Substitutions in a minibinder designed against AlkB

The target was AlkB from Gammaproteobacteria, an alpha-ketoglutarate-dependent dioxygenase known for repairing alkylated DNA. Its site offered exposed strand edges, hydrophobic patches and flanking loops. The 94-residue starting binder paired a strand with each of two edges and laid a helix and its C-terminal tail against the patches.

Target sequence: MSNFFSCVNRYSQRDPVTNEPWQPIPISFVQLATSAASTAGFDHFIPDACLINRYAVGAAMALHQDKDETDFTQPIVSFSLGLPTTFDFGGVTRDAPKVAIYIEHGDVLVWGGQSRLNYHGVRRVKSGVHPLLGPYRYNLTFRHSQP

Starting binder: MERIPDVEVVRVRVELSDEELLAIRRIREDIIREFQLDRDEPRRDIPGFRMVERSGSRRRYEFSPDGRDSVAIRIDVSPEIVSVELPREFFRPR

Here is the predicted structure of the unmutated complex.
Amino acid sequence: MSNFFSCVNRYSQRDPVTNEPWQPIPISFVQLATSAASTAGFDHFIPDACLINRYAVGAAMALHQDKDETDFTQPIVSFSLGLPTTFDFGGVTRDAPKVAIYIEHGDVLVWGGQSRLNYHGVRRVKSGVHPLLGPYRYNLTFRHSQP
Amino acid sequence: MERIPDVEVVRVRVELSDEELLAIRRIREDIIREFQLDRDEPRRDIPGFRMVERSGSRRRYEFSPDGRDSVAIRIDVSPEIVSVELPREFFRPR
Repeated sequence: MSNFFSCVNRYSQRDPVTNEPWQPIPISFVQLATSAASTAGFDHFIPDACLINRYAVGAAMALHQDKDETDFTQPIVSFSLGLPTTFDFGGVTRDAPKVAIYIEHGDVLVWGGQSRLNYHGVRRVKSGVHPLLGPYRYNLTFRHSQP
Repeated sequence: MERIPDVEVVRVRVELSDEELLAIRRIREDIIREFQLDRDEPRRDIPGFRMVERSGSRRRYEFSPDGRDSVAIRIDVSPEIVSVELPREFFRPR
């Protein structure tokens, strides 16, 4: 295995002459994220960050807003991989009515515009084993967090 | 594709190869191993890696190899969920 952090040119033990990049996220994820955003009406989404969450069986994420970005005109593009769960998608207040969305391996959710700041959460991940990802749910959330 | 008025949320189905899925798993596994995040006492000897928050069993770390915000890996660890936020340098090399 190559040293993942040896591709960071500032602290890497590897040869800095090549300035080898970090082990990249496969370009197909970025391309799919851009395409999904365009399908949802966001034709100029260029992600600059990717959050990778791994949930164990039974893990949940409480209802929250994604408010740490600086440009709320940009959508959120969220990939679900591995084990399934239920995604709660509400409104701009915590007590707003919620829609329960079953999400499973290969689902991509896009939200933005008036729904950008909606509260959302992830219910407890169901028991099971994905053939390659194991007893986990992975979420990849692409964002545009900087101007 | 399923579209709701005012673009509230849109669902798209995708297919990903085994190689692509394993790459995501590998990126995460490498970060966990490098910083020893599965231990009570993660590494303290990596310049630019620091704990920025501790709350109960949750710990948040940042890694900025040059001490600047331009390349910051953010890591949030709890018993059931480990989150790693990767900057654009992890997308496709130039």

All structures and changes in binding were computed, and none was checked by experiment. Each candidate carried substitutions in the binder and was compared with the reference, the best design so far, initially the starting binder.

The first candidate carried p.Ile81Val, at a strand residue that packed against target Tyr55 and Met61. The predicted verdict was that binding held steady, so the reference stayed. Valine kept both contacts and added target Asn53, suggesting that the smaller branched side chain sufficed.

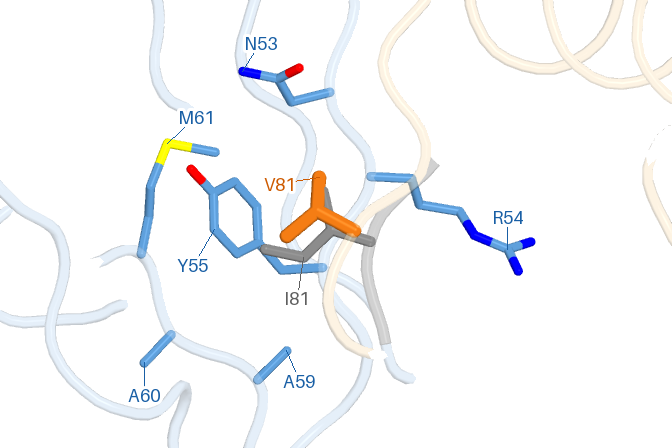
p.Ile81Val near target Asn53, Tyr55 and Met61, with the old side chain gray, the new one orange and target residues blue. These views use one predicted model apiece and draw its polar contacts as dashes; the description keeps to bonds found in a majority of the models.

Next came p.Val7Tyr with p.Val84Trp. Val7 only grazed the target, while Val84 made a backbone hydrogen bond with target Ile52. Computed affinity declined from the reference, and both were dropped. Tyrosine reached target Phe89, Lys98 and Val99 and hydrogen-bonded to the Pro97 backbone; tryptophan kept its bond and packed on Ile52. These added contacts did not explain the decline.

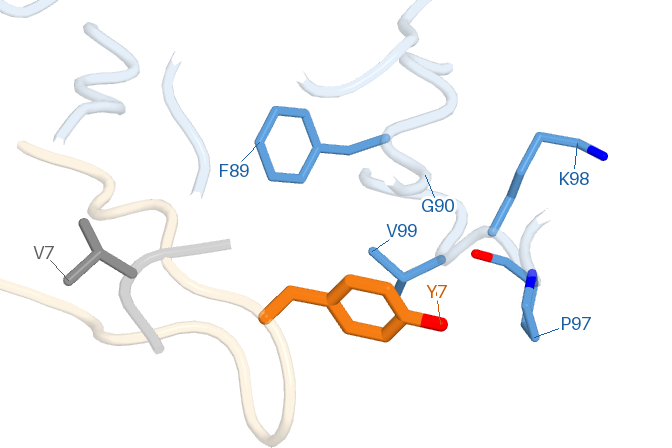
p.Val7Tyr near target Phe89, Pro97, Lys98 and Val99, with the old binder laid onto the new pose.

In the tail, p.Phe90Ile replaced a residue that lay against target Phe4, Trp22 and Ile25 and shared a backbone bond with Ile25. The modelled interaction lost strength against the reference. Isoleucine touched only target Pro24 and Ile25 and lacked the bond, probably a poor substitute for a broad, flat ring.

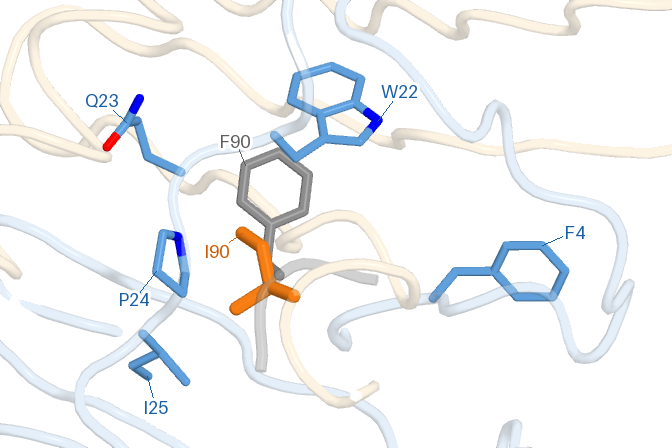
p.Phe90Ile among target Phe4, Trp22, Pro24 and Ile25.

The substitution p.Pro65Ser altered a loop residue resting on target Val8. It pushed predicted binding downward and was discarded. Serine instead touched target Ser12 and hydrogen-bonded to its backbone, which perhaps could not repay the loss of proline's rigidity and nonpolar surface.

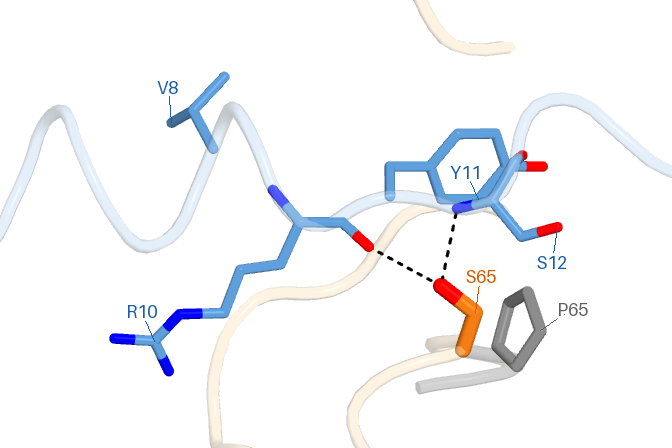
p.Pro65Ser near target Val8 and Ser12.

Another candidate combined p.Arg3Thr and p.Glu80Arg. Arg3 had no stable contact; Glu80 made a backbone bond with target Ala56 and leaned on Ala59. So edited, the binder was expected to bind less strongly, and the reference stood. Both positions kept their contact patterns, leaving the cause unclear.

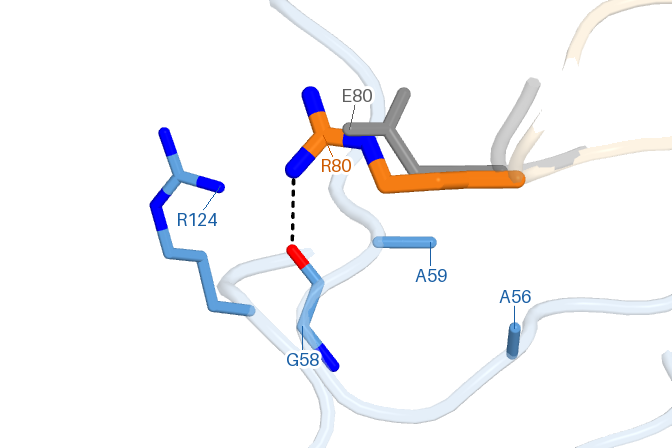
p.Glu80Arg near target Ala56, Ala59 and Arg124.

The pair p.Leu86Phe and p.Phe91Ala changed two hydrophobic residues. Leu86 touched target Ile25 and Ile52 and made a backbone bond with Cys50; Phe91 nestled among target Ile25, Val30, Pro47 through Cys50, and Phe142. The computed verdict was essentially no change, and neither was kept. The pose shifted, with Phe86 against target Tyr11, Pro24 and Ile25, and Ala91 against Trp22. This rearrangement may have compensated for the missing ring.

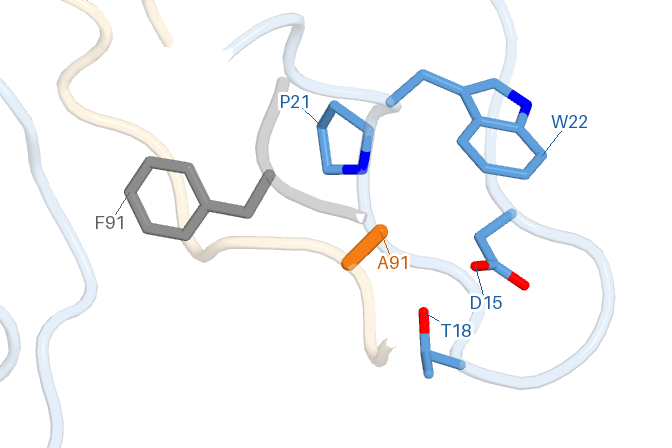
p.Phe91Ala near target Pro21 and Trp22, with the old binder laid onto the new pose.

Then p.Phe90Val accompanied p.Pro93Trp, replacing the ring beside target Trp22 and Ile25 and a proline that met target Pro21 and Pro24. Predicted affinity fell below the reference. Valine made only glancing contact, tryptophan lay against target Ile27 and Val30, and binder Arg88 lost its backbone bond to target Asp48. The tail seemed to have loosened, though neither substitution could be blamed alone.

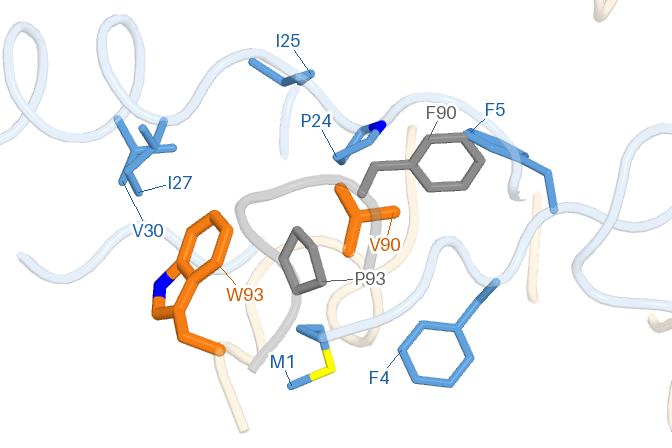
p.Phe90Val and p.Pro93Trp near target Phe4, Pro24, Ile25, Ile27 and Val30.

With p.Phe90Met, a flexible chain replaced the ring that touched target Phe4, Trp22 and Ile25. The computed interaction was weaker than the reference's. Methionine kept the backbone bond and lay along target Trp22, Gln23 and Pro24, but no longer packed on Phe4 or Ile25. Hydrophobicity without the ring's shape was apparently insufficient.

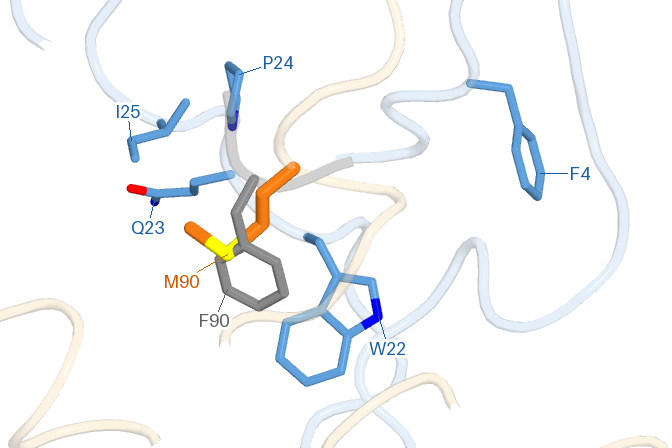
p.Phe90Met among target Phe4, Trp22, Gln23, Pro24 and Ile25.

On its own, p.Phe91Ala removed the ring from the pocket lined by target Ile25, Val30 and Phe142. This drove modelled binding down, and it was not kept. Alanine made no lasting contact, and binder Phe90 lost target Trp22. The ring therefore seemed to anchor the tail, and p.Leu86Phe had probably offset its loss earlier.

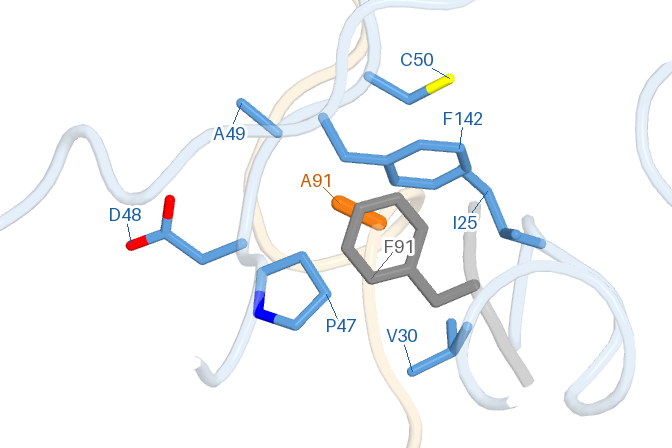
p.Phe91Ala among target Ile25, Val30, Pro47, Cys50 and Phe142.

The substitution p.Phe90Gln put a polar amide where the ring met target Phe4, Trp22 and Ile25. This candidate was predicted to bind less tightly than the reference. Only the backbone bond to Ile25 survived, suggesting that the bond could not stand in for aromatic packing.

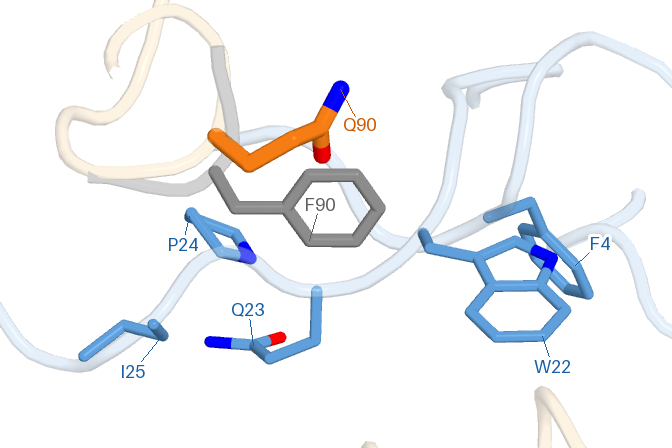
p.Phe90Gln near target Phe4, Trp22 and Ile25.

Near the N-terminus, p.Glu8Tyr changed a residue whose backbone hydrogen-bonded to target Ser115. The prediction was for steady binding, leaving the reference in place. Tyrosine made the same bond and nothing more, so the side chain probably mattered little.

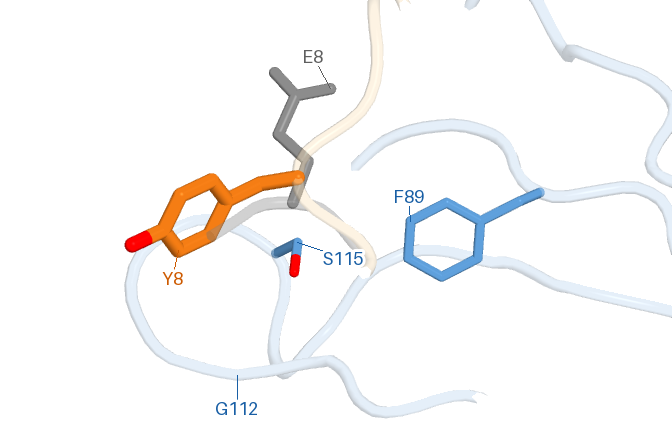
p.Glu8Tyr near target Phe89, Gly112 and Ser115.

Next, p.Arg26Leu was paired with p.Glu85Val. Helix residue Arg26 had no steady partner, whereas Glu85 touched target Ala49 and Leu51 and formed a salt bridge with Arg143. Modelled affinity dropped, and both were set aside. Leu26 also stayed clear of the target, and Val85 kept only Leu51. The lost charge pair was the likeliest cause, although it was not tested separately.

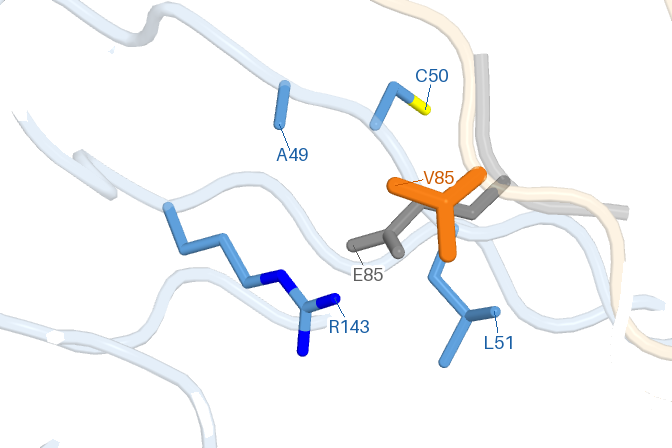
p.Glu85Val near target Ala49, Leu51 and Arg143.

The substitution p.Glu80Gly removed the side chain that rested on target Ala59. The predicted interaction gained strength, and this candidate became the reference. Glycine kept the backbone bond to target Ala56, while elsewhere binder Ile4 and Val7 gained target Ile101 and Val99, contacts also seen in weaker candidates. Glycine's freedom may have eased the loop into the adjoining strand, but the contacts did not establish this.

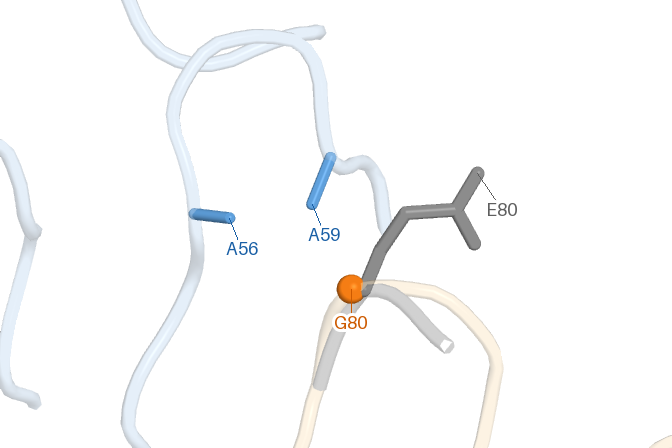
p.Glu80Gly beside target Ala56 and Ala59.

On that background came p.Ala72Glu and p.Val84Leu. Ala72 had no regular contact, and Val84 was backbone-bonded to target Ile52. Together they moved computed binding upward, and both entered the reference. Neither added a direct contact, but binder Val71 now met target Trp22 and binder Leu86 met target Ile52. The benefit may have been indirect and could not be assigned to either substitution.

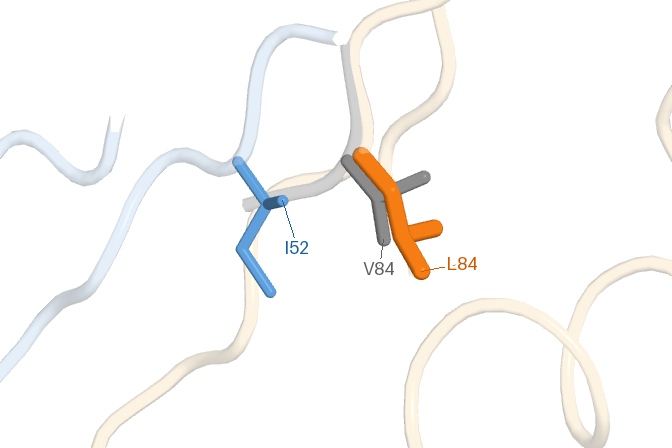
p.Val84Leu beside target Ile52.

Then p.Leu16Phe was combined with p.Asp76Glu. Leu16 sat against target Phe29 and Leu32, while Asp76 had no stable partner. The candidate was expected to bind less strongly, and neither substitution was retained. Phenylalanine also reached target Phe79, Leu81, His105 and Gly106, but binder Val14 lost Phe79; Glu76 remained unengaged. The ring may have crowded its neighbor, though the pairing left this uncertain.

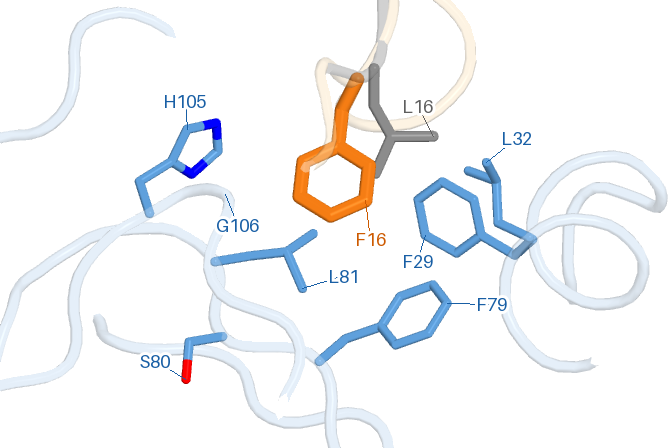
p.Leu16Phe among target Phe29, Leu32, Phe79, Leu81 and His105.

The best design overall carried p.Ala72Glu, p.Glu80Gly and p.Val84Leu. It was predicted to bind far better than the starting binder, with a confidently modelled interface.

Final binder: MERIPDVEVVRVRVELSDEELLAIRRIREDIIREFQLDRDEPRRDIPGFRMVERSGSRRRYEFSPDGRDSVEIRIDVSPGIVSLELPREFFRPR

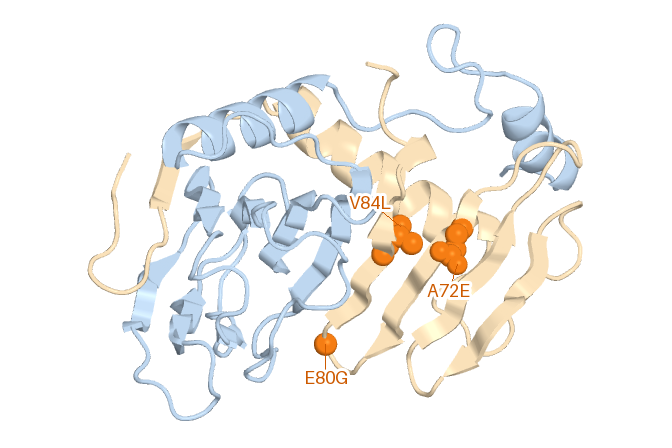
The final complex, with the target pale blue, the binder pale orange and side chains differing from the start as orange spheres.

The predictions favored a binder that paired along both strand edges: binder Val10, Val12 and Val14 with target Val110, Val108 and Gly106, and binder positions 80, 82, 84 and 86 with target Ala56, Arg54, Ile52 and Cys50. Binder Leu21 and Ile24, never varied, covered the hydrophobic surface around target Phe29, Leu81 and Leu140. In the tail, the models preferred phenylalanine at binder position 90, against target Trp22 and Ile25, and at 91, in the pocket by target Val30 and Phe142. They also favored glycine at binder position 80, proline at 65 and, less certainly, leucine at 84 with glutamate at 72, and an acid at 85 facing target Arg143. Binder positions 8 and 81 tolerated the changes tried. The predictions argued against replacing either tail ring on its own, and against adding bulk merely to gain contacts, since candidates with larger aromatics at binder positions 7, 16, 84 or 93 fared worse, albeit always alongside a second substitution.